# Mutating a minibinder against a Streptomyces acyl-CoA thioesterase

The binder covers an exposed strand edge and a neighbouring helix on its target, an acyl-CoA thioesterase from Streptomyces. This surface offers backbone hydrogen bonds beside a patch of largely hydrophobic side chains. The 83-residue minibinder meets it with its fourth strand and its helix.

Target sequence: MEHVDTDASGVVHFSRYASWLETAVLENLDRLGAGLGALARANLELAVVELRMHYHAPVRFLDRVRVTARVERVGPARVQVSGEISREDPDDATRCATGSLLLGAVDLRTGAPSLLPENVRTTLKECSVRAQR

Starting binder sequence: MNYDKPVRLKILAKKLPNGFIIVEKIEDEDGNEVIGAKIKLLPTKNLPPRYVEFTAPLGVDPFEIAREHLRRFFGVEIEEFVQ

Modelled complex:
Amino acid sequence: MEHVDTDASGVVHFSRYASWLETAVLENLDRLGAGLGALARANLELAVVELRMHYHAPVRFLDRVRVTARVERVGPARVQVSGEISREDPDDATRCATGSLLLGAVDLRTGAPSLLPENVRTTLKECSVRAQR
Amino acid sequence: MNYDKPVRLKILAKKLPNGFIIVEKIEDEDGNEVIGAKIKLLPTKNLPPRYVEFTAPLGVDPFEIAREHLRRFFGVEIEEFVQ
């Protein structure tokens, strides 16, 4: 059974924020050609090594949310990605949660740490540098 | 719900040679060690020690946030924390 999505006041449970962020990160990597599909062809997957989540404001059950993610830093075996969850309001957006994930490449079969494939690493580095401009 | 000051728990987990994962160390925001008393080991990946940091909304037990993050992202089930 999944966690309760809302508490008595209709506020979305914090675990939903983490799930939304993780999904947005994975979809972002897929779009860049460095996602689960590309890694799976190399017998690799990504595991979370470090997680930082800061919860700033509540999201209510019927709120519309925007979840964004970006690649911050790329190493030989790990990629750091950040994300933001905001509540869309008529006048402006309210930042509800921010997160940072350090993802490590691991062997799909054994779970052992592995290096990122060179083509994936290069693609991620190019996107990280371009975003900083 | 009102959001209070950040709660920081530094959680380090280590994989044992037999494939089980244990929580090696948990520190609260003041640097005091917090030790989980009951750990249900789950099948999980061979990863180096891990780190989790978060804020907690007012009225939310920060250890429940830690438990959920460990379960979801690290594959570690903690039934309760013991101080």

All structures and binding outcomes here come from computer prediction, with nothing measured. Each mutant is made from, and compared with, the best design so far, initially the starting binder.

## F74E

F74, on the binder's helix, rests against target V48, V49 and L51. With glutamate there, the mutant is predicted to bind more weakly, and has no reliable modelled position. Placing a charge against these hydrophobic residues probably costs both packing and hydration.

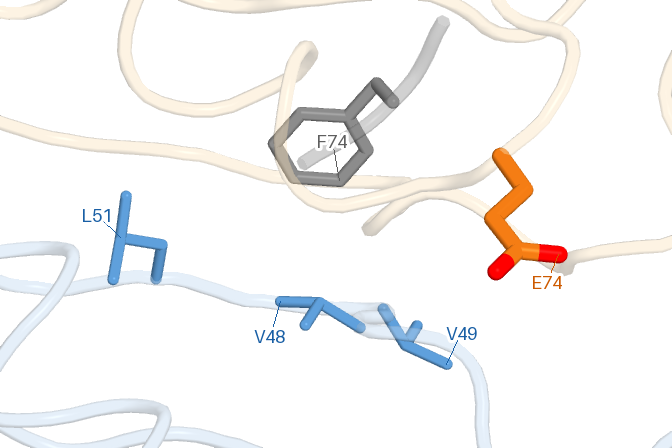
F74E overlaid on the earlier pose near target V48, V49 and L51, with the old side chain gray, the new one orange and target residues blue. These views use one predicted model apiece and draw its polar contacts as dashes; the text counts only contacts that most of the models share.

## I65Y

Binder I65, on the same helix, touches target F14. Tyrosine gives lower predicted affinity and leaves the binding arrangement uncertain. Its larger, polar-tipped ring may fit poorly in the space isoleucine fills.

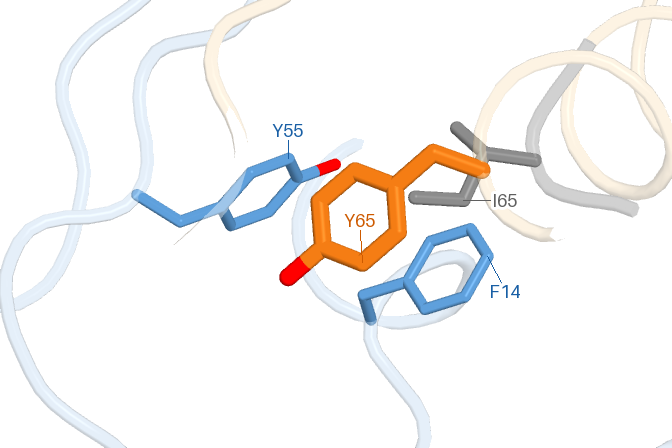
I65Y beside target F14 and Y55.

## E53S

E53, on the binder's fourth strand, makes backbone hydrogen bonds to target L51 and M53 and a salt bridge to target R52. The serine mutant is predicted to bind more weakly, with no dependable placement. Serine can make the same backbone bonds, so the missing charge and reach are the likelier cause.

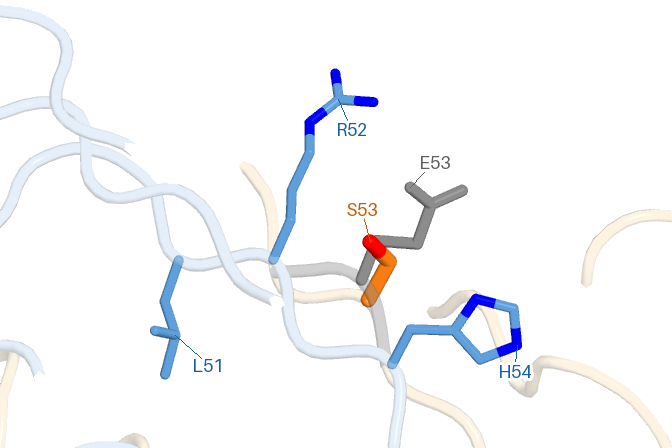
E53S with target L51, R52 and H54.

## E53P

Proline now replaces that same strand-pairing, salt-bridging glutamate. Predicted affinity falls, and the complex is again poorly defined. Proline lacks both the charge and the backbone NH, so it probably disrupts the strand pairing as well.

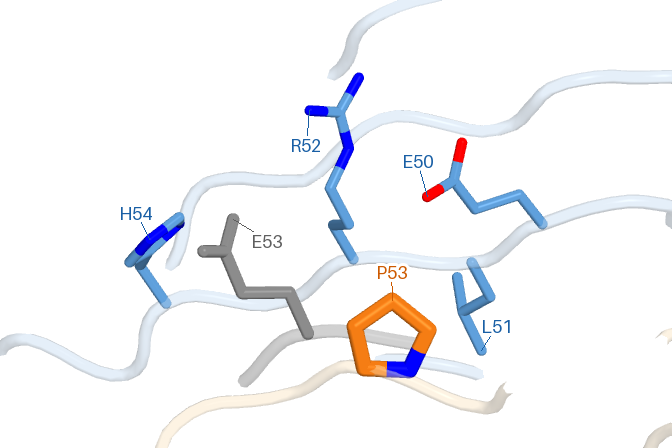
E53P near target E50, L51, R52 and H54.

## F73M

F73, on the binder's helix, contacts target A18, E22, V48 and L51. The methionine mutant is predicted to bind much more tightly and becomes the best design so far.

Of those partners, M73 keeps only V48. Elsewhere, binder T55 gains a hydrogen bond to target H54 and now pairs backbone to backbone with target Y55, while binder L47 leaves target V106. A flexible side chain may let the strands settle together better in this particular design.

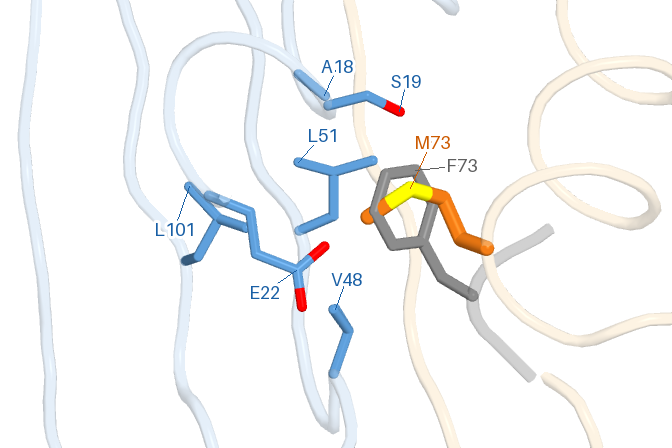
F73M among target A18, S19, E22, V48, L51 and L101.

## V52I

Binder V52, on the pairing strand, lies against target L51. Lengthening it to isoleucine lowers predicted affinity. I52 touches the same residue, so the contacts do not explain the decline.

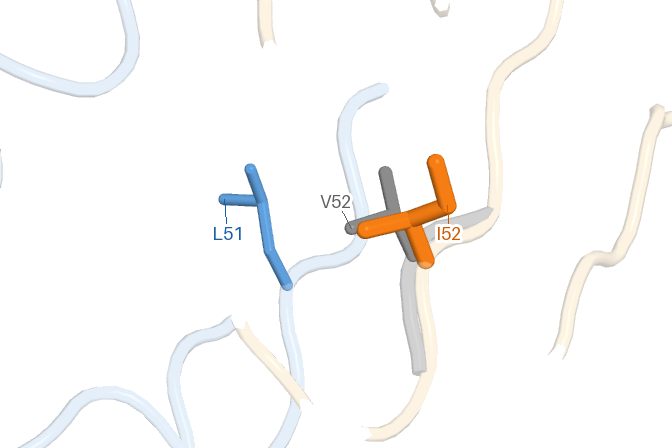
V52I next to target L51.

## A56V

A56, at the end of that binder strand, only grazes target F14 and Y55. With valine, predicted affinity is much lower, and the binder cannot be placed with confidence. The branched side chain may be hard to accommodate in this version of the interface.

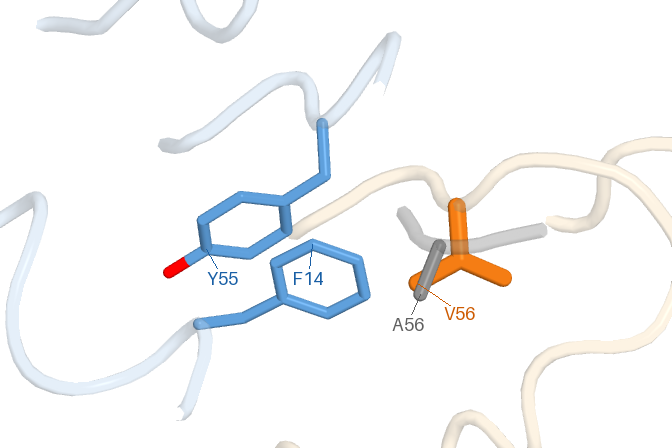
A56V with target F14 and Y55.

## E53W and H69F

Binder E53 holds its backbone bonds and its salt bridge to target R52. H69, on the binder's helix, touches target S15, L51 and Y55 and hydrogen-bonds to Y55. The double mutant is predicted to bind far more weakly.

W53 keeps the backbone bonds and leans on target R52, while F69 meets target A18, L51, M53 and Y55. The salt bridge and the side-chain hydrogen bond are both gone. Added hydrophobic contact apparently fails to compensate, though the two mutations' effects cannot be separated.

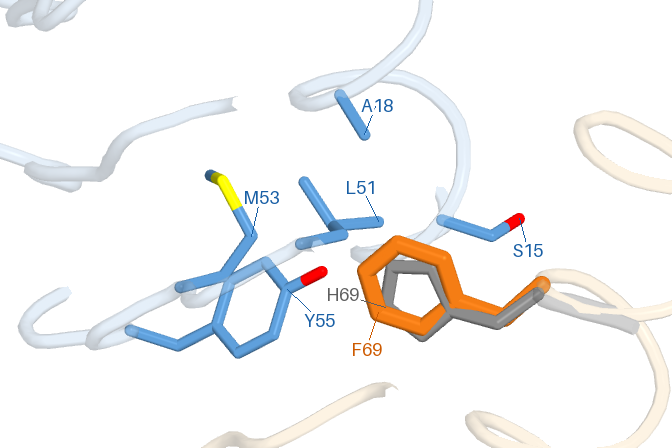
H69F among target S15, A18, L51, M53 and Y55.

## G36L

G36, on the binder's third strand, has no lasting contact with the target. The leucine mutant is predicted to bind more tightly and is carried forward alongside M73. L36 also stays clear of the target. Leucine suits strands better than glycine does, so it may steady the binder's fold.

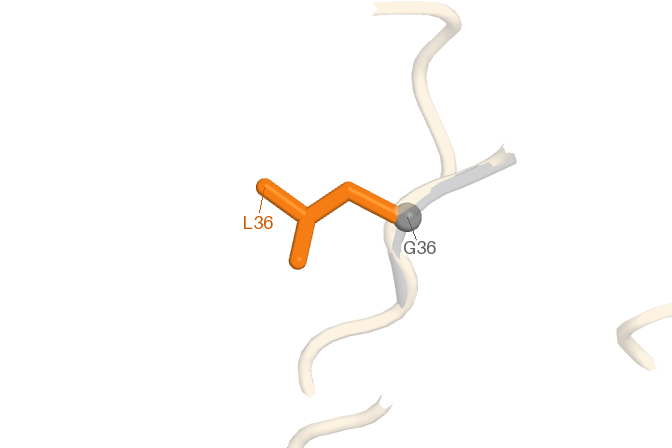
G36L, with no target residue close enough to draw.

## V52I with L36 present

Binder V52, still against target L51, is again changed to isoleucine. Predicted affinity is about the same, and valine stays. I52 keeps that contact, while binder Y51 loses touch with target E50. The extra carbon seems to find nothing useful in either background.

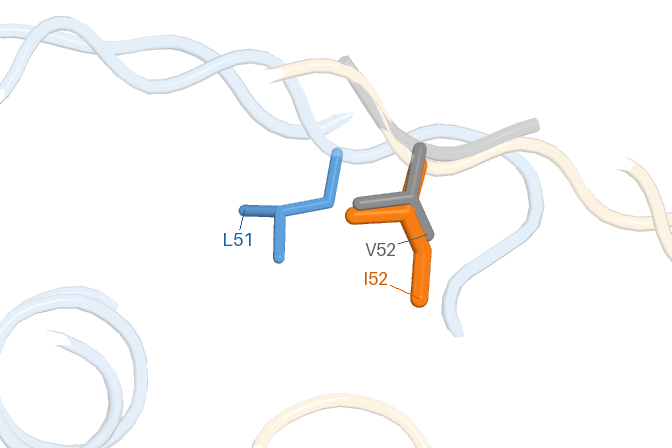
V52I beside target L51.

## M1R

M1, in the binder's opening loop, has no steady target partner. Arginine leaves predicted affinity essentially unchanged and is not kept. It finds no partner either, which probably explains why the added charge matters little.

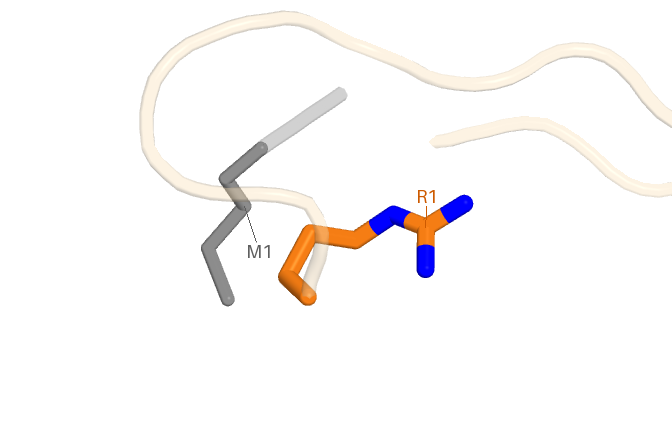
M1R, with the old binder overlaid on the new pose and no target residue near enough to draw.

## F54K and H69Y

F54, on the binder's pairing strand, contacts target M53 and Y55, while binder H69 touches target S15 and L51 and hydrogen-bonds to Y55. Together, lysine and tyrosine give much lower predicted affinity and no trustworthy model of the complex. Lysine brings charge to a hydrophobic spot, and tyrosine may crowd the histidine's site. Either could be responsible.

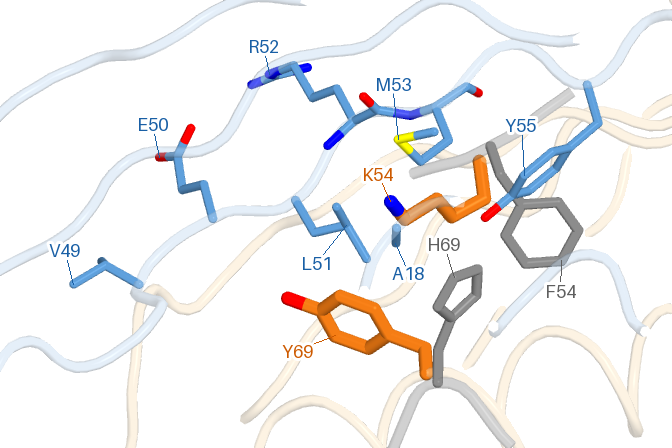
F54K and H69Y overlaid on the earlier pose, near target residues including A18, L51, M53 and Y55.

## A56V and M73F

Binder A56 brushes target F14 and Y55, and binder M73 touches target V48. This mutant combines valine at 56 with the original phenylalanine at 73. It is predicted to bind more tightly and becomes the best design so far.

V56 nestles against target F14 and Y55, and F73 reaches target A18, E22 and L51. Binder E68 takes over from binder R72 in contacting target S15. Earlier, valine fared badly and methionine beat phenylalanine, so these positions appear to depend on their context, which now includes binder L36. Neither mutation can take the credit alone.

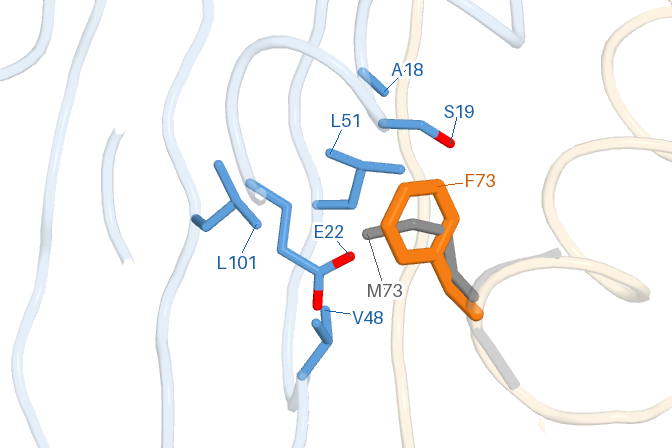
M73F among target A18, S19, E22, V48, L51 and L101.

## E53D and H69A

Binder E53 forms the salt bridge to target R52, and binder H69 sits among target S15, L51 and Y55. Shortening both lowers predicted affinity. D53 keeps the backbone bonds but loses the salt bridge, suggesting that charge needs sufficient reach. A69 has no steady target contact, so either loss may contribute.

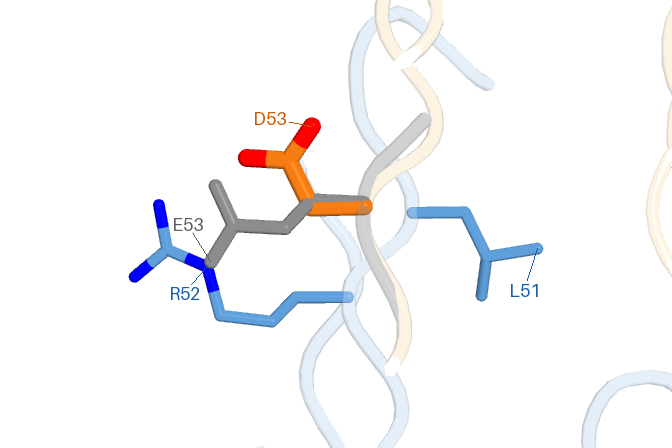
E53D with target L51 and R52.

## T55F and H69T

Binder T55 pairs with the backbone of target M53 and Y55 and hydrogen-bonds to target H54. Binder H69 still hydrogen-bonds to target Y55. Predicted affinity hardly moves with the two mutations, and they are not kept.

F55 preserves the pairing and lies against target H54, while T69 only skims target S15 and L51. Binder E64 and R72 gain hydrogen bonds to target H13 and S15, respectively. These gains may offset the losses, and the histidine at binder position 69 appears replaceable in this combination.

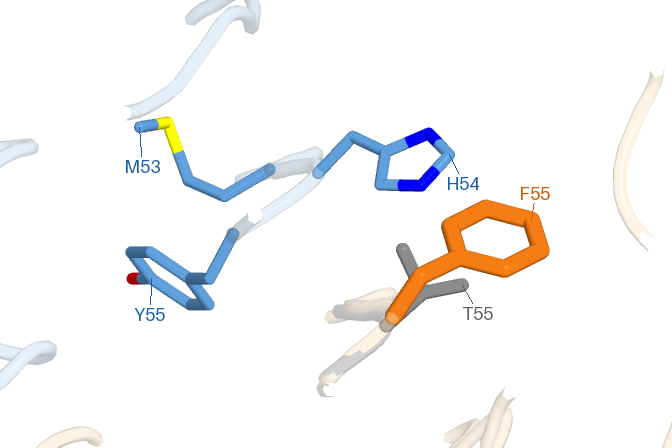
T55F beside target M53, H54 and Y55.

## M1G

Binder M1 still makes no steady contact with the target. The glycine mutant is predicted to bind much more weakly. G1 makes none either, but the interface shifts: binder V56, F73 and F74 lose target Y55, E22 and V48, respectively, while new contacts include binder L47 with target V106. The contacts do not reveal why a terminal mutation has this effect.

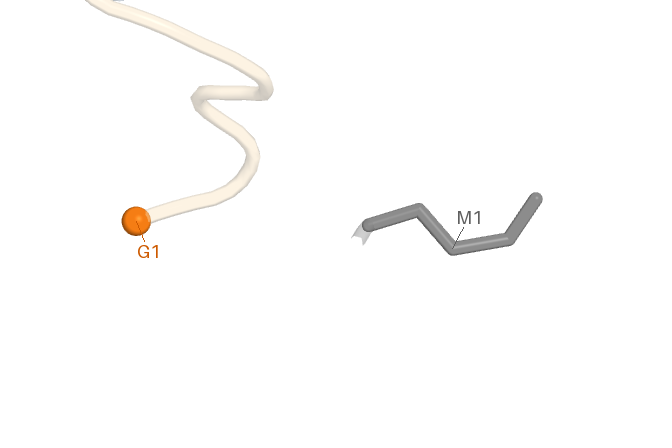
M1G, with the old binder overlaid on the new pose and no target residue within drawing range.

## L12V

L12, on the binder's first strand, has no persistent target contact. Predicted affinity drops sharply with valine. V12 also stays off the target, but binder V56 loses target F14 and Y55, and binder E68 loses target S15. Binder L47, P49 and R50 gain contacts. The smaller side chain may alter the binder's internal packing and so tilt the interface.

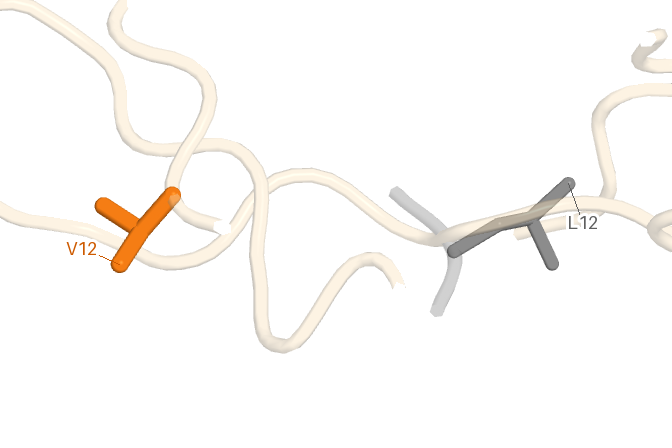
L12V, with the old binder overlaid on the new pose and no target residue close enough to show.

## The resulting design

The best design overall carries G36L and A56V, with position 73 back to phenylalanine. It is predicted to bind much more tightly than the starting binder, through a confidently modelled interface.

Final binder sequence: MNYDKPVRLKILAKKLPNGFIIVEKIEDEDGNEVILAKIKLLPTKNLPPRYVEFTVPLGVDPFEIAREHLRRFFGVEIEEFVQ

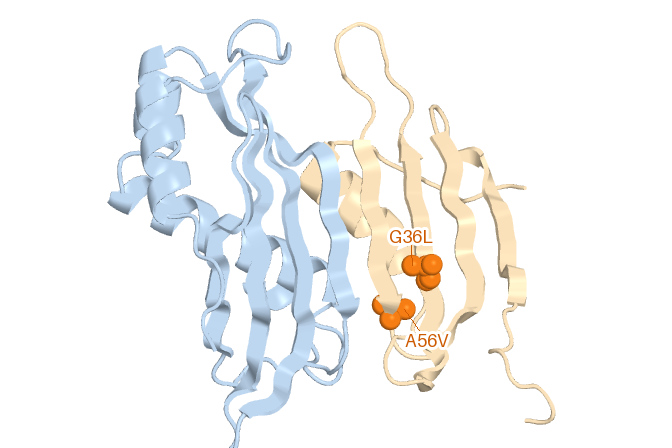
The final complex, with the target pale blue, the binder pale orange and side chains that differ from the start as orange spheres.

## What this target wants from a binder

The predictions favor a strand that pairs with the target's edge, with binder Y51, E53 and T55 hydrogen-bonding to the backbone of target V49, L51, M53 and Y55. Glutamate at binder position 53 reaches target R52, and every mutant replacing it has lower predicted affinity.

Beside this pairing, they favor hydrophobic side chains: binder V52 against target L51, F54 against target M53 and Y55, and V56, P57, V60 and I65 around target F14. Binder F73 covers target A18 and L51, and binder F74 meets target V48. Positions 56 and 73 are best judged together, since their preferred residues vary with context. Histidine suits binder position 69, although threonine is tolerated alongside binder F55. Away from the interface, leucine is favored at binder positions 12 and 36.

The predictions argue against proline in the pairing strand, charge on the hydrophobic patch and tyrosine at binder position 65. Mutants with phenylalanine or tyrosine at binder position 69 also fare poorly, though each has a second mutation. Even distant changes, such as glycine at binder position 1, can lower predicted affinity.